# A helical minibinder against a flavobacterial HRDC domain

A methionine stands at the middle of this site, next to a tyrosine and within a surface rich in lysine and arginine. The target is an HRDC domain-containing protein from Flavobacteriia, and the binder is a three-helix miniprotein of 63 residues. All structures and binding outcomes here come from computation, and none has been measured.

Target sequence: MQVSVFSIRLDAAFLEYDQQQLNAFLNSVTFKKSSTQFVEGEEAHWSVIVHYESEEQQKPERLERKSYEDLNSKDKQVYGYLNQWRNEKSEALKLKKYMICHNSELIDLAMYKPSNLDELQQIKGFGKQKADRFGEDILAILNAV

Starting binder sequence: SIDDMSVEELAAEAYRLMRQAAEEDGDLEELAGEAVAELIEALKNFFTPEDLKEIIEYHRSQQ

The two are predicted to dock like this:
């Protein structure tokens, strides 16, 4: 049983942000109970005490999913399969891995999981030519997960 | 103009832009030990001029 304290400021400049931080935390732990107290003053806010159990210090999912560390467990697995494919292509074609796909493009693929060539081309960095060259391989990997 | 570039110029520019993006991604290990001439030749052998133009246009749009 662990405890964390959050402040939810009522000022419109912070309210949505503070709520999102609490929600991200709640999604990262096993919630048990909470206690909430309104705190008056110049910066009026809700003080929230959350009782929870951690799944081995699981980090909350970030609002910006721009890096590998921001991917959830399933998306990290998909990224791993795509990265293995990129390594194989890099060796076969004698090209650097970034000449096949940038790391950011693999992250986008792992998150979006396009199901066809038209959806694949919606991803930043994937035009018609790149989709024609690699799209069948990428879609085969995504369909197998 | 990209339409006036030779295949050699397209490959060299695509290489430069792709490498720059990889540096920005922090992919320093893959940048080590690059043989520039061999990599440009590999790009010319694998990619068509249309592929190289698409790569250049994409990366320029990110600047």

The methionine is the target's Met99. Binder helix 1 lies against it and Tyr98, helix 2 covers it and Leu95, and helix 3 runs along the target's Lys124 to Lys130. Each design edits the running best, initially the starting binder, and is compared with it.

## The long loop and helix 2

Asp27→Gln changes a residue in the binder's long loop, between helices 1 and 2, that grazes the target's Asn103. The edit is expected to reduce affinity. The model cannot place this variant reliably, so its contacts are unknown. Removing a negative charge near a basic surface may be the cost.

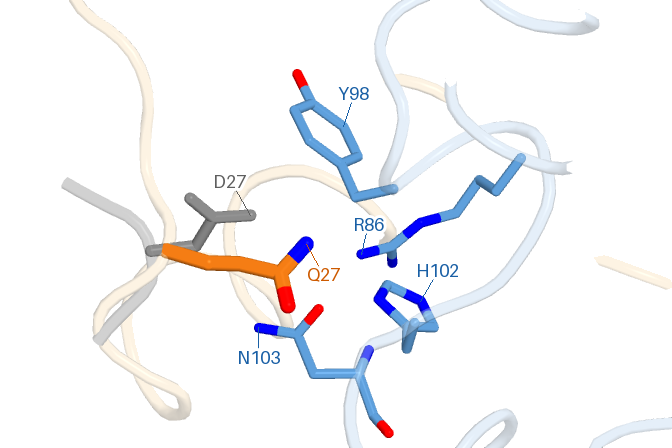
Asp27→Gln, overlaid on the earlier pose near Tyr98, His102 and Asn103, with the old side chain gray, the new one orange and target residues blue. Each close-up shows one of several predicted models, with close polar atoms joined by dashes; only those that persist from model to model count as bonds in the text.

Phe46→Trp enlarges a helix 2 residue that rests against the target's Leu93, Leu95, Arg133 and Phe134, with a backbone hydrogen bond to Arg133. Predicted affinity decreases. Tryptophan keeps only the leucines, and the binder's Glu54 loses its hydrogen bonds to the Lys128 and Gln129 backbone. The larger ring probably fits poorly and displaces helix 3.

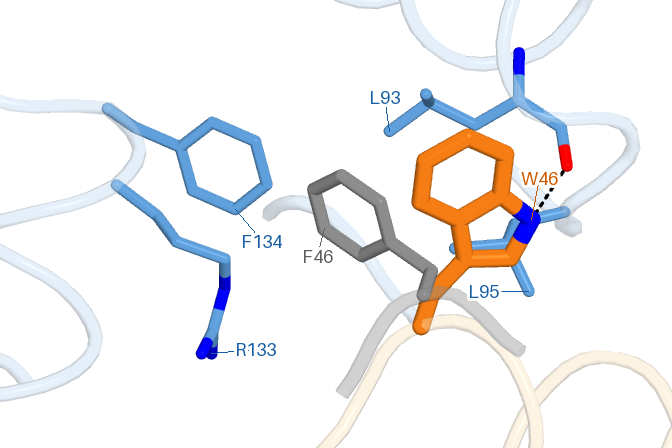
Phe46→Trp among the target's Leu93, Leu95, Arg133 and Phe134.

Ala42→Phe + Glu50→Thr alters a helix 2 alanine that brushes the target's Lys94 and Leu95, and a helix 3 glutamate at the edge of Gln129. The result is a large predicted loss, with no dependable pose. A phenyl ring may be too bulky where alanine sat, though the edits cannot be judged separately.

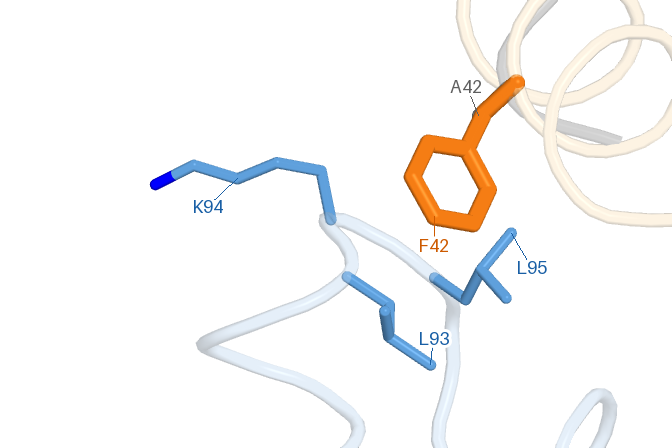
Ala42→Phe, overlaid on the earlier pose beside the target's Leu93, Lys94 and Leu95.

Leu31→Ile + Glu34→His returns to the long loop, where Leu31 has no lasting target contact and Glu34 just reaches the target's Lys96. This design is much less likely to bind, by the model, and its placement is uncertain. Either the lost acid near lysine or the effect of a β-branched residue on the loop could be responsible.

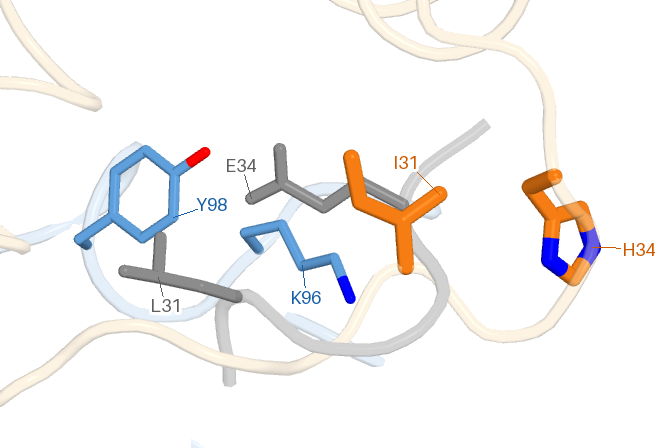
Leu31→Ile + Glu34→His, overlaid on the earlier pose near the target's Lys96 and Tyr98.

## The rim of the site

Glu50→Ala shortens the helix 3 side chain that skims the target's Gln129. The edit is predicted to be helpful, and this design becomes the running best. Alanine settles against Gln129, although the binder's Gln62 loses its hydrogen bond to Lys124. A small, helix-favoring residue plausibly allows a closer approach without the cost of stripping water from a charge.

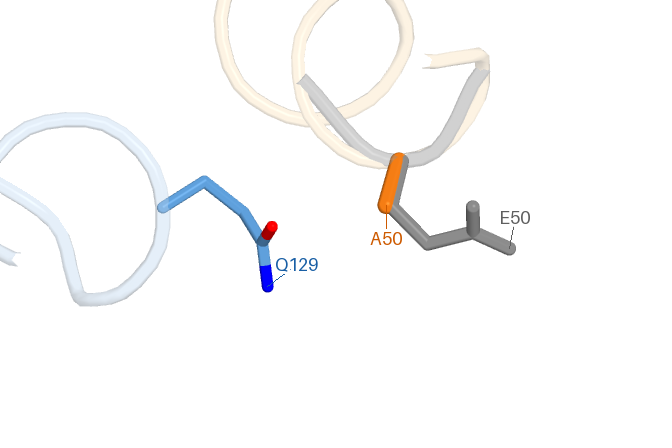
Glu50→Ala beside the target's Gln129, with the old binder overlaid on the new pose.

Asp25→Glu + Leu28→Phe lengthens a helix 1 acid that forms a salt bridge with the target's Arg65, and enlarges a loop residue lying against Tyr98. The pair brings a predicted loss. Glu25 trades Arg65 for contact with His102 and hydrogen bonds to Ser104, while Phe28 stays on Tyr98. The binder's Glu29 and Glu30 lose backbone-mediated hydrogen bonds to Lys97 and Lys96, so a shifted loop may outweigh the new contacts.

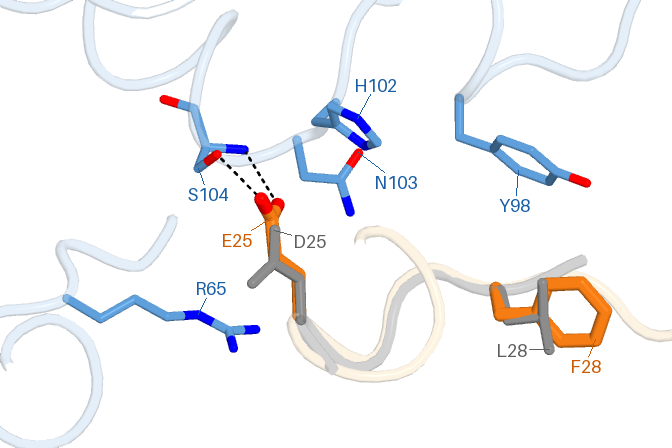
Asp25→Glu + Leu28→Phe with the target's Arg65, Tyr98, His102 and Ser104.

## Around Tyr98, Met99 and His102

Ala22→Val + Leu39→Ile changes a helix 1 residue touching the target's Tyr98 and a helix 2 residue touching Lys96 and Met99. Together they are expected to reduce affinity. Val22 still meets Tyr98, but Ile39 keeps only Met99, and the binder's loop rearranges its contacts. Both new residues are β-branched, a shape less suited to helices, and either may contribute.

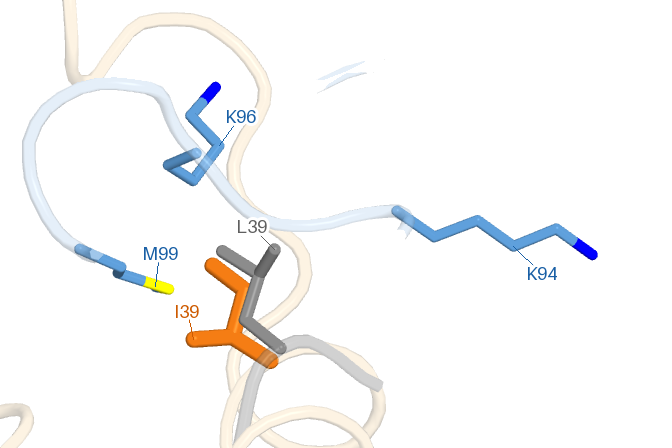
Leu39→Ile near the target's Lys94, Lys96 and Met99.

His59→Gln replaces a ring in binder helix 3 that leans on the target's His102. Predicted affinity decreases sharply. Glutamine forms a hydrogen bond to His102, while the binder's Asp27 loses Asn103 and Leu28 leaves Tyr98. A flexible amide seems to be a poor substitute for the ring, even with that bond.

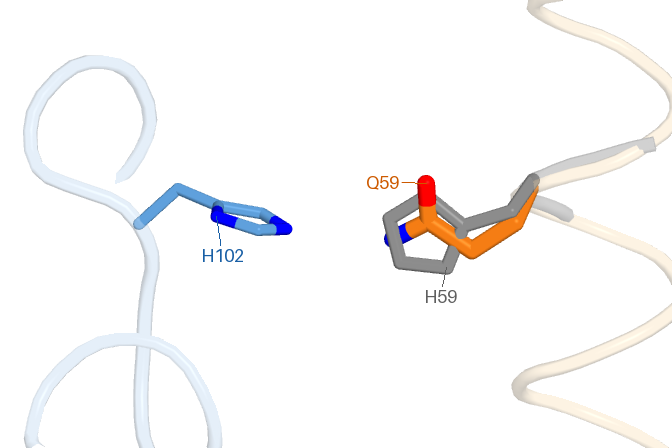
His59→Gln facing the target's His102.

## Helix 3 and its neighbors

Thr48→Val + Glu54→Asn edits a binder loop residue that grazes the target's Gln129 and Arg133, and a helix 3 glutamate that lies against Gly127 and Gln129 and hydrogen-bonds to the backbone of Lys128, Gln129 and Lys130. The model makes this design far less likely to bind. Val48 has no persistent contact, and Asn54 only skims Gln129. Backbone NH groups at the start of a helix suit a carboxylate, which the shorter, neutral asparagine probably cannot replace. Losing the threonine may also matter.

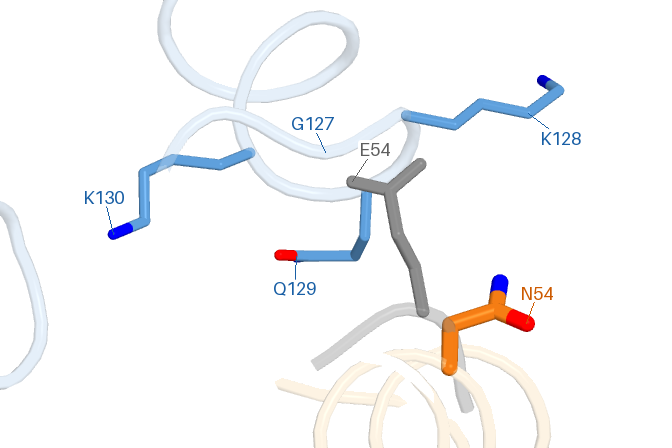
Glu54→Asn beside the target's Gly127, Lys128, Gln129 and Lys130.

Met18→Leu + His59→Tyr changes a helix 1 residue resting on the target's Tyr98 and Met99, along with the histidine against His102. The combination is predicted to be harmful. Leu18 keeps both partners and Tyr59 hydrogen-bonds to His102, but the binder's Glu29 and Glu30 lose contacts with Lys96 and Lys97. As with glutamine, a hydrogen bond from position 59 does not ensure a predicted gain, although Leu18 may share the blame.

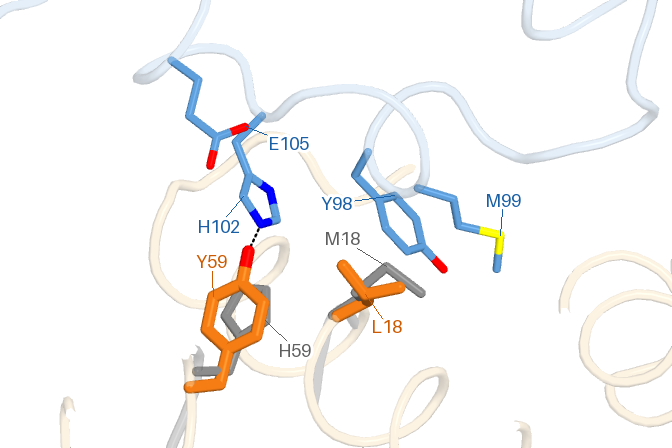
Met18→Leu + His59→Tyr with the target's Tyr98, Met99, His102 and Glu105.

Glu24→Phe + Asp51→Ser removes two binder acids: one in helix 1 without a regular target partner, and one in helix 3 that forms a salt bridge with the target's Arg133. A large predicted loss follows, and no reliable pose emerges. Serine cannot supply the charge for that bridge, which is a likely cause, though the added phenylalanine is not tested alone.

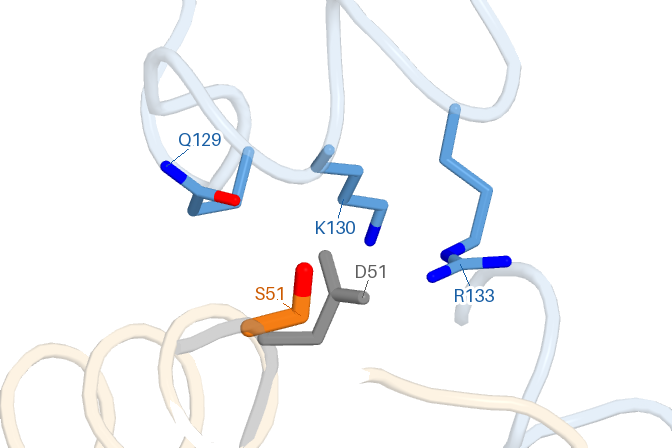
Asp51→Ser, overlaid on the earlier pose near the target's Gln129, Lys130 and Arg133.

## The connecting loops

Gly33→Glu adds a side chain at a long-loop position with no sustained target contact. It is expected to reduce affinity greatly. Glu33 finds no partner either, and the binder's Glu29 loses Lys96 and Lys97, although Glu34 gains contact with Lys96. Glycine may allow a backbone shape that the loop needs, which an extra negative charge cannot make up for.

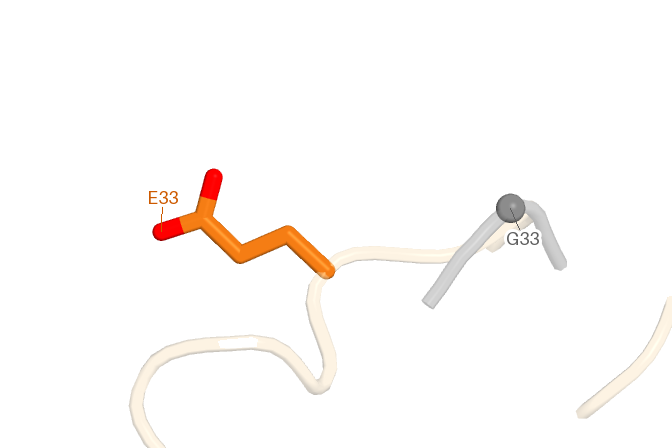
Gly33→Glu, with the old binder overlaid on the new pose and no target residue close enough to draw.

Phe47→Asp puts an acid in the binder's short loop after helix 2, where the phenyl ring lies against the target's Arg133. Predicted affinity decreases steeply, and the model finds no trustworthy placement. Aspartate could in principle pair with arginine, but the ring probably provides nonpolar packing that a small charged group cannot.

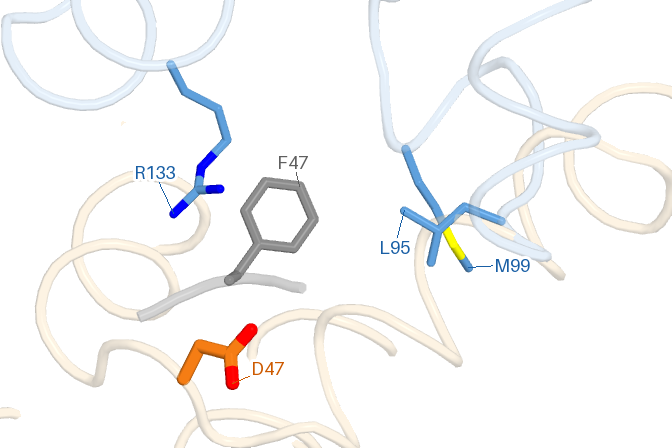
Phe47→Asp, overlaid on the earlier pose near the target's Leu95, Met99 and Arg133.

Asp25→Glu + Glu30→Ala lengthens the binder acid paired with the target's Arg65 and trims a loop residue whose backbone hydrogen-bonds to Lys96. The pair is expected to enhance affinity, and both edits join the running best. Glu25 keeps Arg65 and adds hydrogen bonds to the side chain and backbone of Ser104. Ala30 lies against Tyr98, and the binder's Glu34 now touches Lys96 and hydrogen-bonds to Tyr98, while Asp27 and Leu28 lose contacts. Since Glu25 also appears in a predicted loss, alongside Phe28, the benefit may depend on how the loop settles.

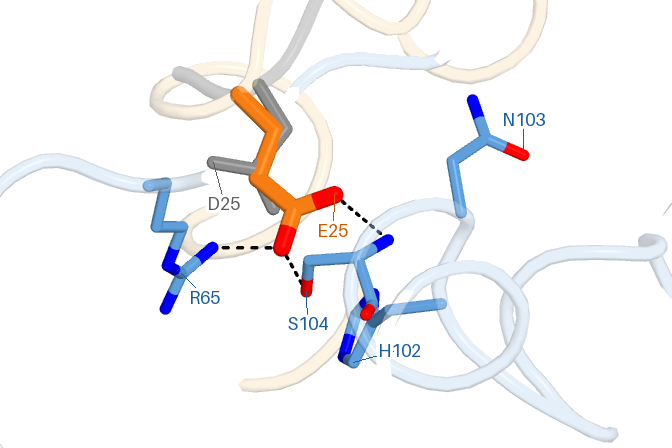
Asp25→Glu near the target's Arg65, His102, Asn103 and Ser104.

## Helix ends and the nonpolar center

His59→Gln is tried on this new background, where the binder's histidine only lightly touches the target's His102. The edit is again predicted to be very harmful. Glutamine hydrogen-bonds to His102 as before, with no other contact changes to explain the result. The ring's shape may matter more than its light contact suggests.

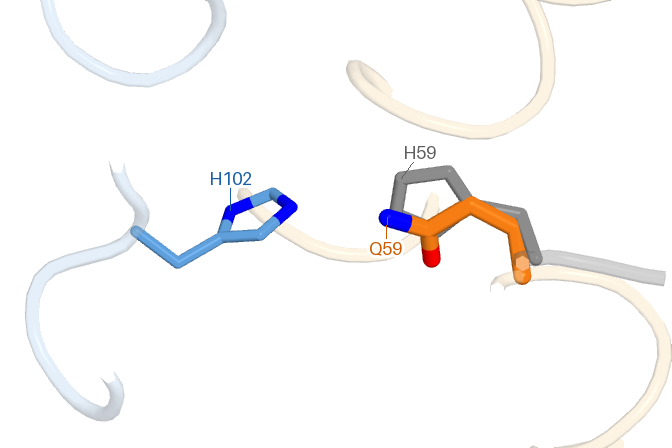
His59→Gln next to the target's His102.

Asp4→Gly + Val7→Leu edits the binder's N-terminal loop and the start of helix 1, where neither residue has a stable target contact. Predicted affinity increases, and this design becomes the running best. Both new residues also stay off the target, so contacts do not explain the change. Leucine favors helices more than valine does, but an effect on the fold is conjecture.

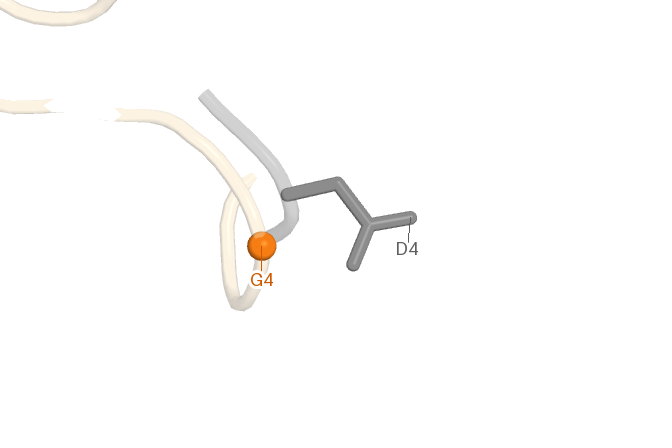
Asp4→Gly, with no target residue close enough to draw.

Leu43→Phe enlarges a helix 2 residue that sits against the target's Leu95 and Met99. The design is less likely to bind, by the model, and is set aside. Phe43 keeps only Met99, and the binder's Ala42 also loses Leu95. The rigid ring probably holds helix 2 away from that leucine.

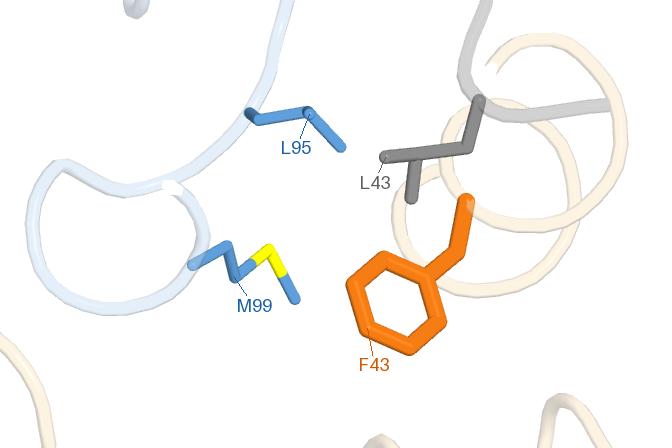
Leu43→Phe beside the target's Leu95 and Met99.

## The whole interface

The best design overall carries Asp4→Gly + Val7→Leu + Asp25→Glu + Glu30→Ala + Glu50→Ala. It is far more likely to bind than the starting binder, by the model, and its interface is predicted with confidence.

Final binder sequence: SIDGMSLEELAAEAYRLMRQAAEEEGDLEALAGEAVAELIEALKNFFTPADLKEIIEYHRSQQ

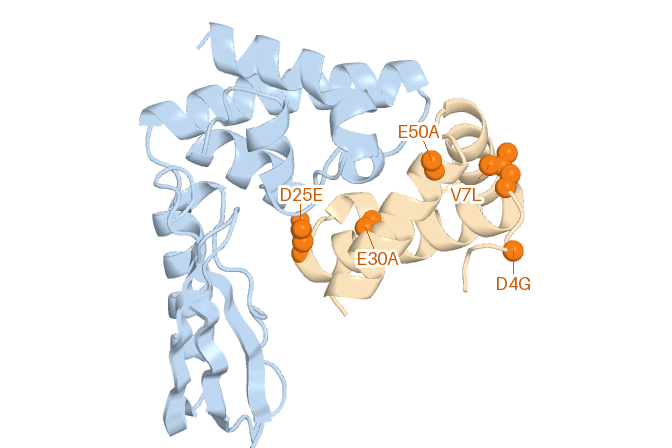
The final complex, with the target pale blue, the binder pale orange and side chains that differ from the start shown as orange spheres.

The predictions favor a closely fitted nonpolar center. The binder's Tyr15, Met18, Arg19 and Ala22 cover the target's Tyr98 and Met99, while Leu39, Ala42 and Leu43 cover Leu95 and Met99. Phenylalanine suits position 46, against Leu93, Arg133 and Phe134, and is worth keeping at 47.

Around that center, they favor acids with specific partners: binder Glu54 at the target's Lys128 to Lys130 backbone, Asp51 at Arg133, and Glu29 and Glu34 near Lys96. Glu25 reaching Ser104 is favored together with Ala30 against Tyr98. Alanine suits position 50 beside Gln129, histidine suits 59 opposite His102, and glycine suits 33 in the loop.

The predictions argue against larger rings at binder positions 43 and 46, charged replacements for Gly33 or Phe47, and glutamine at 27 or 59. On the weaker evidence of paired edits, they also discourage bulk at 28 and 42, β-branching at 22, 31 and 39, and loss of the acids at 34, 51 and 54.